# Mutating a minibinder against the RCK domain of TrkA

The target was the N-terminal RCK domain of TrkA, the Trk system potassium uptake protein of Azorhizobium caulinodans.

Target sequence: AKRIIIGGGGNIGLYVAQELEKRNAAARIKVVESNRERAQAIAEGLSRSVVLHGDSLAREILDEAGVADSDTMIALTNDDRVNILSCLLAKQLGAQRILALVNEQGYAGFAHGLGIDAYV

Starting binder: HNHRRRRIQIRHYILEVDGRDVPVIVIIVTDEDDDGNILELVRIEVLGHGVFGLVDFTKSKSSLEEVVELILIIAGGVAQDIRRSQ

All structures and binding effects described here were computed, not measured.

## Design 1

Given Gly53Phe and Gln80Leu, the binder was predicted to bind about as well as before, so the starting sequence remained the current lead. Gly53 had formed a backbone hydrogen bond with target Val102; in a shifted pose, Phe53 lay against target Leu99 and Leu101 instead. Leu80 kept the glutamine's contact with target Tyr15.

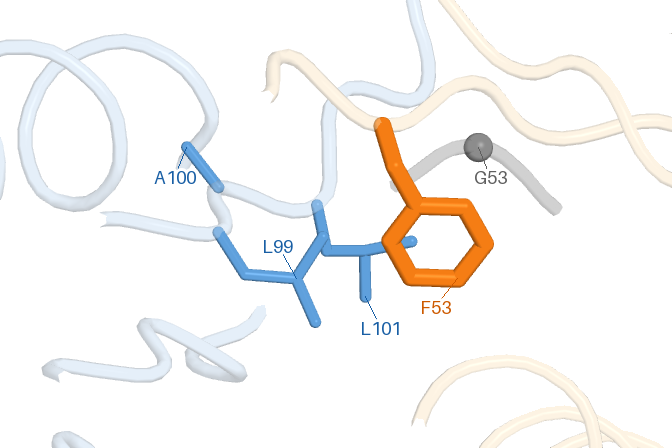
Gly53Phe beside target Leu99 and Leu101, with the old residue gray, the new one orange and the target's residues blue. Only one of the repeated predictions is pictured each time, with dashes for its possible hydrogen bonds; the discussion ignores those that don't recur across predictions.

## Design 2

The predicted outcome of Leu54Ile and Val78Phe was a large loss of binding. Binder residue 54 moved from target Leu101 to Leu99 and the Asp117 backbone, while Phe78 reached target Ile12 as well as Leu101. The bond from binder Gly53 to target Val102 disappeared, suggesting that the strand pairing had slipped.

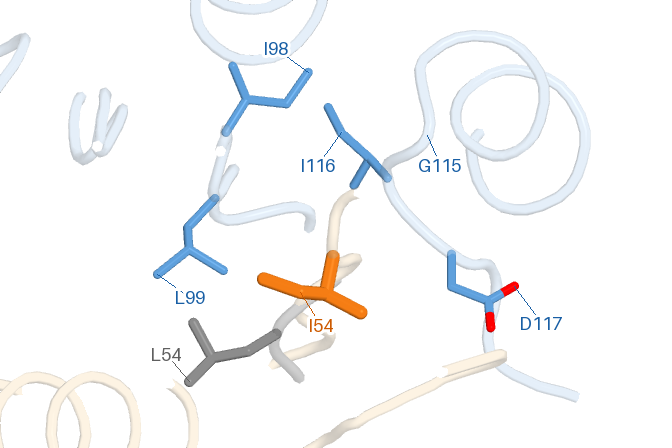
Leu54Ile with target Leu99, Ile116 and Asp117.

## Design 3

Under Gly77Trp and Asp81Leu, computed affinity fell sharply. Gly77 had only grazed target Ile12 and Tyr15, whereas Trp77 spread along the target helix from Tyr15 to Arg23 in a different pose. Leu81 lost the aspartate's hydrogen bond to target Asn11. The tryptophan may have found room only by displacing the binder.

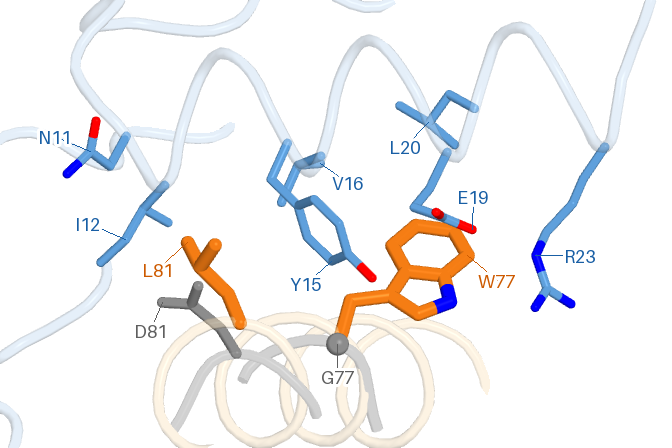
Gly77Trp and Asp81Leu along the target helix from Asn11 to Arg23.

## Design 4

With Leu54Val and Gly77Trp, expected binding was greatly reduced relative to the current lead. Leu54 had rested on target Leu101, and Gly77 had lain near target Ile12 and Tyr15. The variant could not be placed reliably, so its contacts offered no explanation.

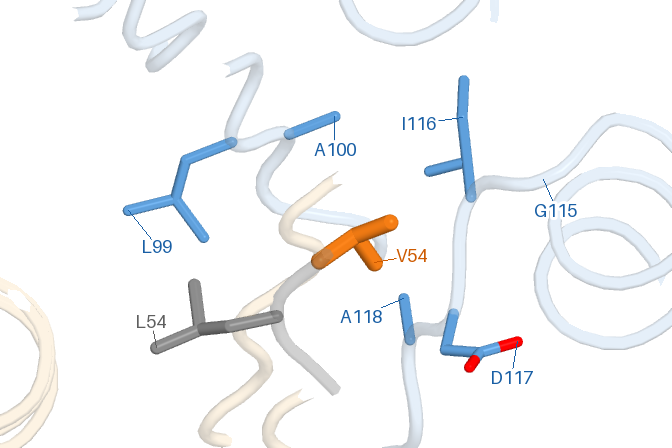
Leu54Val with target Leu99, Ala100 and Ile116.

## Design 5

A binder carrying Ile74Val and Gly77Ala was expected to bind less well. Shortening binder residue 74 preserved its contact with target Leu76 but lost the one with the target's own Ile74. Ala77 settled against target Ile12 and Tyr15, yet the pose shifted and binder Glu66 lost its salt bridge to target Arg97.

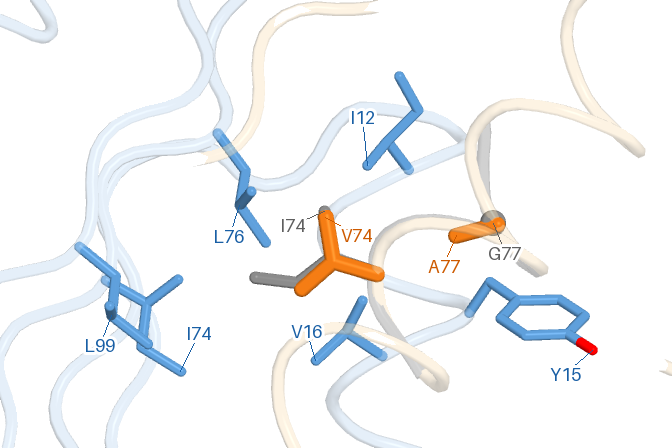
Ile74Val and Gly77Ala with target Ile12, Tyr15, Ile74 and Leu76.

## Design 6

Leu39Asp and Leu41Val produced a slight improvement in predicted binding, and this design became the current lead. Residue 39 had no stable partner before or after, while residue 41 gained one in target His112. The pose shifted: binder Phe52 took over from Gly53 in pairing with the target Val102 backbone, and binder Val51 met target Leu101. This realignment may have supplied the benefit.

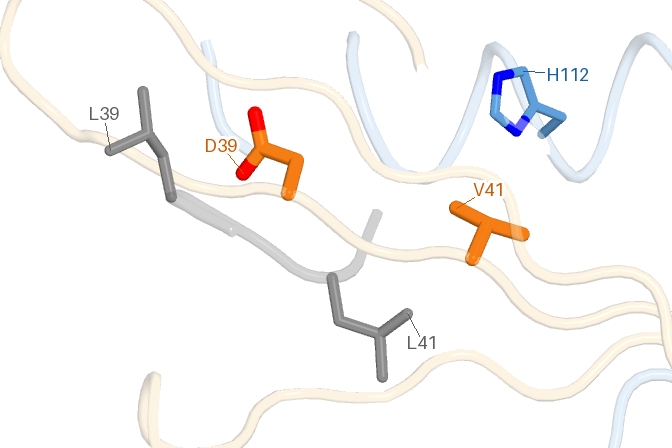
Leu41Val and Leu39Asp with target His112.

## Design 7

Under Ser63Phe and Val78Phe, modelled affinity dropped steeply. Ser63, in a binder loop, had made no lasting contact, and Val78 had just brushed target Ile12. No dependable pose emerged, leaving the cause open.

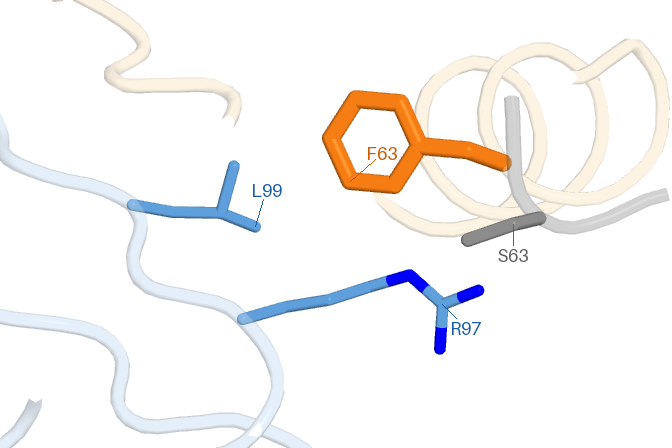
Ser63Phe with target Arg97 and Leu99.

## Design 8

Gly76Met and Val78Trp left predicted binding far below that of the current lead. Glancing contacts became fuller ones, Met76 with target Tyr15 and Trp78 with target Ile12. However, the binder shifted and its Phe52 lost the backbone bond to target Val102. Bulk on the helix plausibly came at the strand's expense.

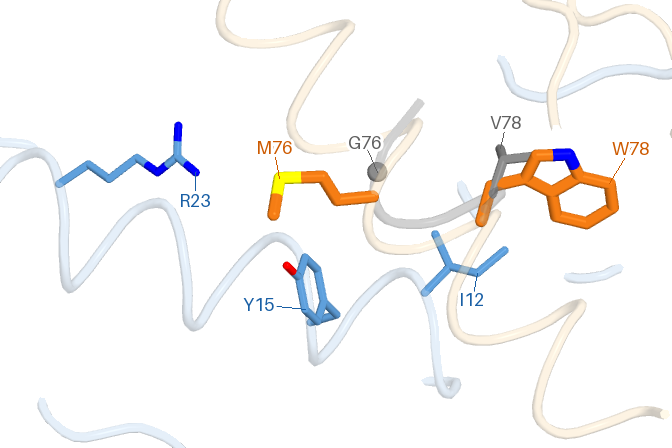
Gly76Met and Val78Trp with target Ile12, Tyr15 and Arg23.

## Design 9

Given Glu16Arg and Gly53Leu, the binder was predicted to bind better, and both mutations entered the current lead. Gly53 had hardly reached target Ala100, whereas Leu53 laid a hydrophobic side chain on target Leu101. Arg16 only skimmed target Tyr15, but its neighbor Val17 now pressed against that ring. Either gain in nonpolar packing could have helped.

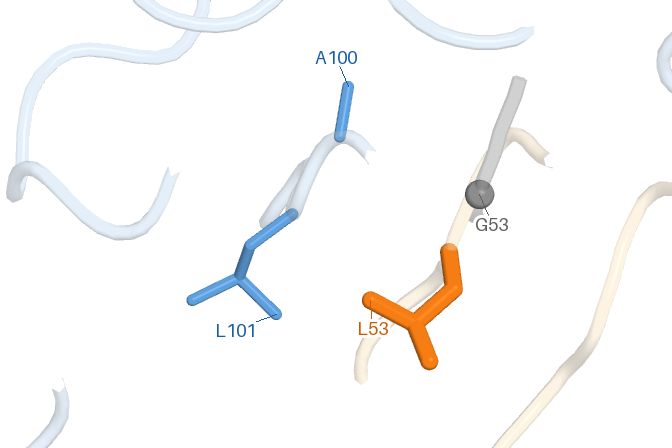
Gly53Leu with target Ala100 and Leu101.

## Design 10

The computed result of Val41Pro and Leu54Phe was a large loss of binding. Pro41 gave up the valine's contact with target Ala118. Phe54 retained a backbone bond to target Ala100 but left target Val102 and Ile116 for Phe110 as the pose shifted. Proline, lacking a backbone amide hydrogen, may also have disturbed its own strand.

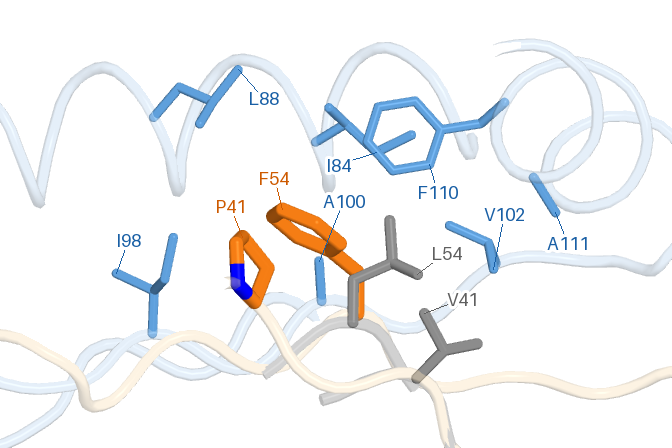
Leu54Phe and Val41Pro with target Ala100, Val102 and Phe110.

## Design 11

Under Glu40Ala and Phe57Trp, predicted affinity rose, and both were carried into the current lead. Ala40 removed a negative charge near target Asp117, Trp57 offered target Arg97 a broader ring than phenylalanine had, and binder Ile74 gained target Leu99. Reduced repulsion or better packing may have outweighed the loss of salt bridges from binder Arg4 and Glu66.

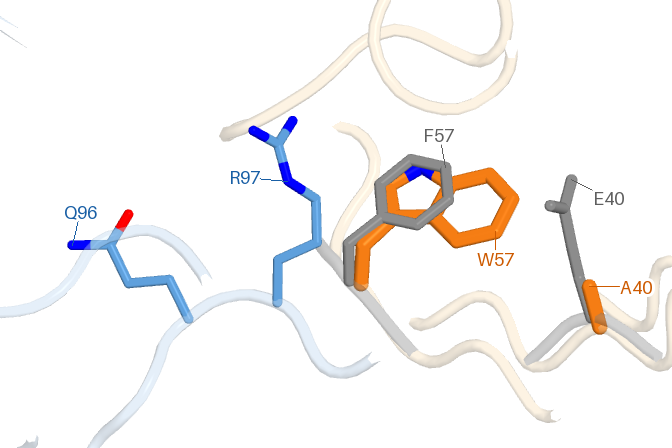
Phe57Trp and Glu40Ala with target Gln96 and Arg97.

## Design 12

With Val29Ile and Asp39Gln, expected binding was comparable to that of the current lead, which was retained. Ile29 newly reached target Ile116, and Gln39 leaned on target Gly113 and Leu114, where aspartate had scarcely touched. Extra contact here brought no evident advantage.

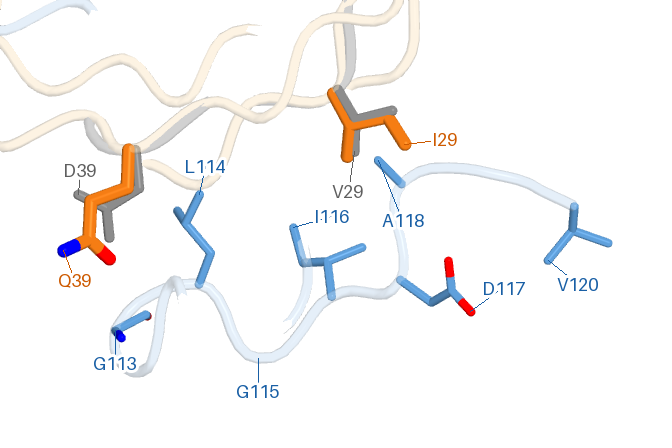
Asp39Gln and Val29Ile with target Gly113, Leu114 and Ile116.

## Design 13

A binder given Asp39Lys and Asp56Ser was predicted to bind much as before, and neither mutation was kept. Lys39 met target Ile116. Ser56 replaced a salt bridge to target Lys91 with a hydrogen bond and preserved backbone pairing with target Ile98, suggesting that the charge was dispensable.

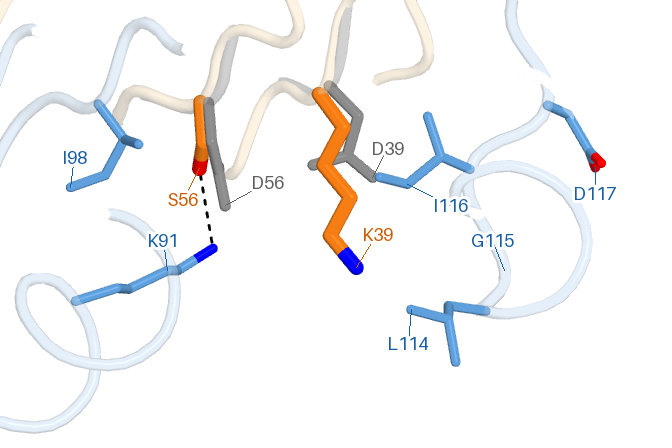
Asp56Ser and Asp39Lys with target Lys91, Ile98 and Ile116.

## Design 14

The outcome of Arg6Val and Leu54Phe was a loss in modelled binding. Binder residue 6 was marginal to the interface in either form. Leu54 had nestled among target Ile84, Val102 and Ala108, whereas Phe54 turned toward target Tyr107, Phe110 and Ala111. The ring probably fitted the leucine's niche poorly.

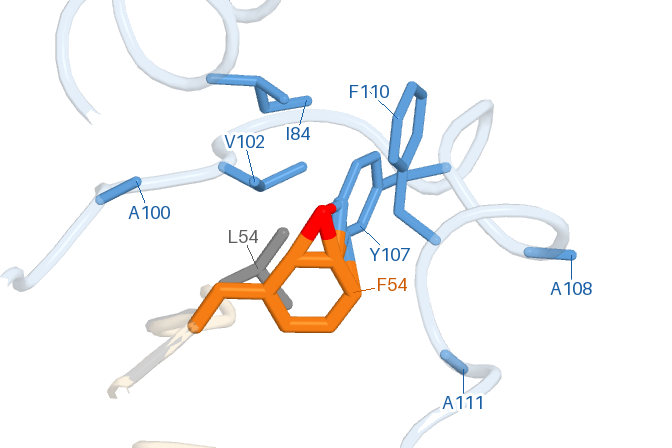
Leu54Phe with target Ile84, Val102, Tyr107, Ala108 and Phe110.

## Design 15

Under Leu53Tyr and Leu70Trp, computed affinity went down markedly. Tyr53 left target Leu101 and took over the Val102 backbone bond from binder Phe52. Trp70 extended beyond the leucine's partner, target Leu99, to residues including target Ile4, Leu20 and Ile74. The wider contacts apparently could not compensate for the displaced strand.

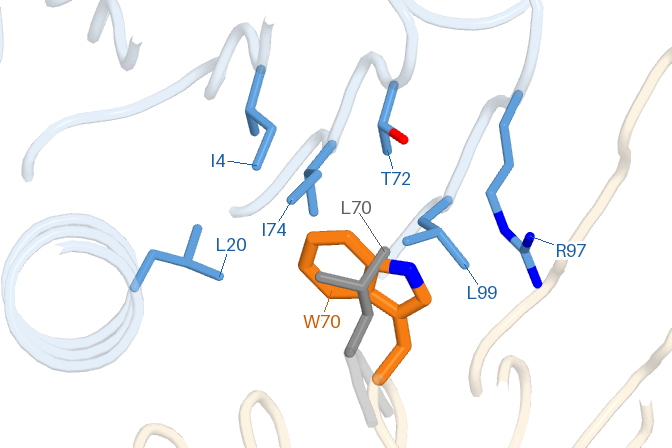
Leu70Trp with target Ile4, Leu20, Ile74 and Leu99.

## Design 16

Arg6Val and Thr58Asp left predicted binding about level with the current lead and were not adopted. Residue 6 lost a faint contact with target Tyr119, and residue 58 still only grazed target Gln96. Tolerance of Arg6Val here pointed to Leu54Phe as the likelier liability in design 14.

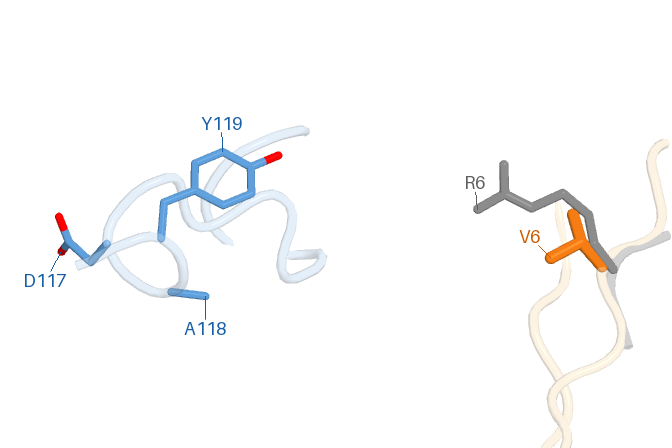
Arg6Val with target Asp117, Ala118 and Tyr119.

## Design 17

Given Val17Met and Val55Phe, the binder was expected to bind more weakly. The larger side chains kept their respective partners, target Tyr15 and Leu99, but binder Ile74 lost hold of target Ile74 and Leu76. The added volume may have nudged the binder helix away.

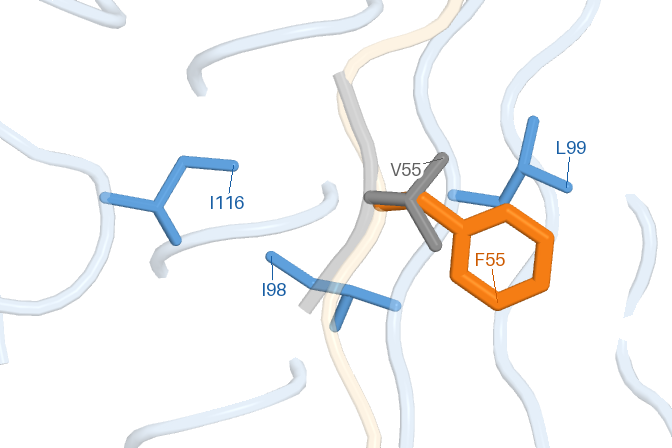
Val55Phe with target Ile98, Leu99 and Ile116.

## Design 18

Leu53Tyr and Asp81Leu brought a large predicted loss of binding. Tyr53 again abandoned target Leu101 and displaced binder Phe52 from its backbone pairing. Leu81 still lay against target Asn11 and Ile12, but its side chain could not hydrogen bond to the asparagine. Either mutation could have contributed.

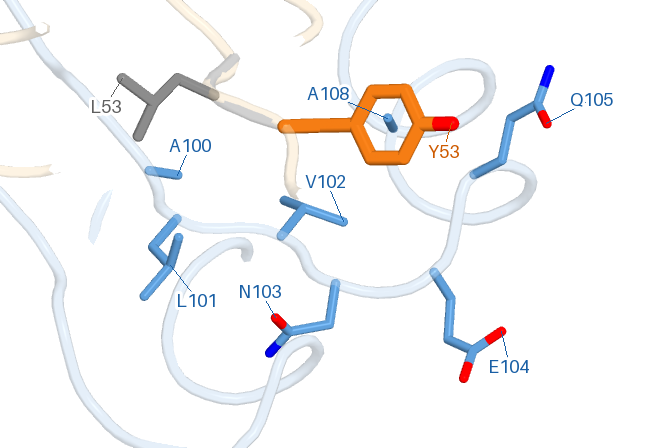
Leu53Tyr with target Leu101, Val102, Gln105 and Ala108.

## Design 19

Under Val51Ser and Asp56Ser, modelled affinity held roughly steady, and the current lead stood. Ser51 exchanged packing against target Leu101 for a hydrogen bond to target Asn103, perhaps an even trade. Ser56 again formed a hydrogen bond to target Lys91 in place of the salt bridge.

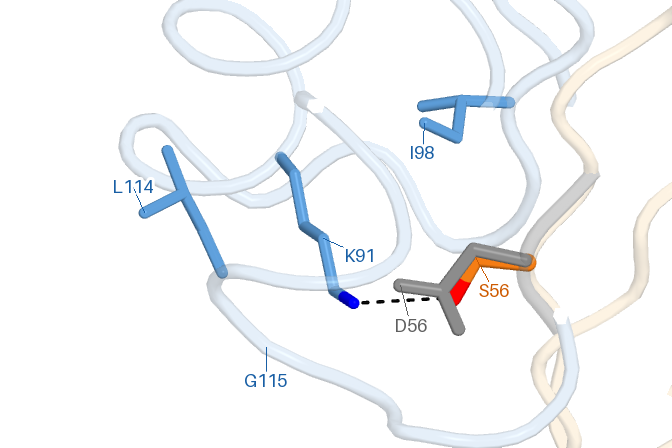
Asp56Ser with target Lys91 and Ile98.

## The best design and what the target wants

Design 11 was the best overall, predicted to bind far better than the start. It carried Glu16Arg, Leu39Asp, Glu40Ala, Leu41Val, Gly53Leu and Phe57Trp, and its interface was modelled with confidence.

Final binder: HNHRRRRIQIRHYILRVDGRDVPVIVIIVTDEDDDGNIDAVVRIEVLGHGVFLLVDWTKSKSSLEEVVELILIIAGGVAQDIRRSQ

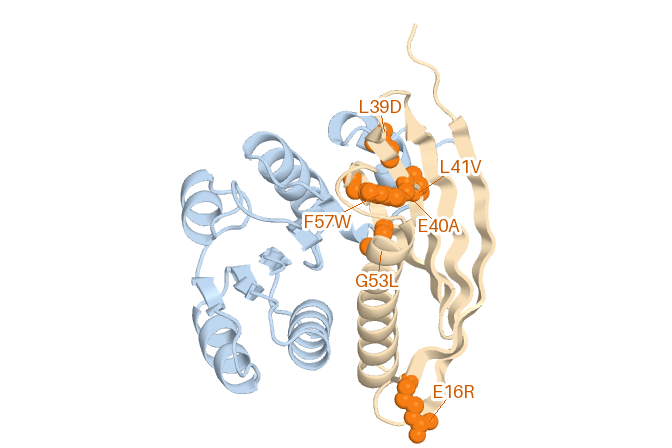
The whole final complex, with the target pale blue, the binder pale orange and side chains that differ from the start as orange spheres.

The predictions favored a binder strand paired through the backbones of Phe52, Leu54 and Asp56 with target Val102, Ala100 and Ile98. Along it, they favored leucine at 53 against target Leu101, leucine at 54 among target Ile84, Val102 and Ala108, valine at 55 against target Leu99, and tryptophan at 57 against target Arg97. Either aspartate or serine at 56 served as a polar partner for target Lys91.

On the binder helix, the preferred pattern was aliphatic: Leu70 and Ile74 on the target's sheet, and Ile73 against its helix. Glycine stayed at 76 and 77 and valine at 78, while Asp81 hydrogen bonded to target Asn11. Binder Val17 and Gln80 both rested on target Tyr15.

Because mutations came in pairs, these individual preferences remained inferences. The predictions disfavored designs that replaced binder Leu54 or Asp81, enlarged residues 55, 70 or 76 to 78, shortened Ile74, or introduced Pro41 or Tyr53. Larger side chains often added contacts while predicted binding fell, and were best accommodated when the strand pairing and helix packing survived.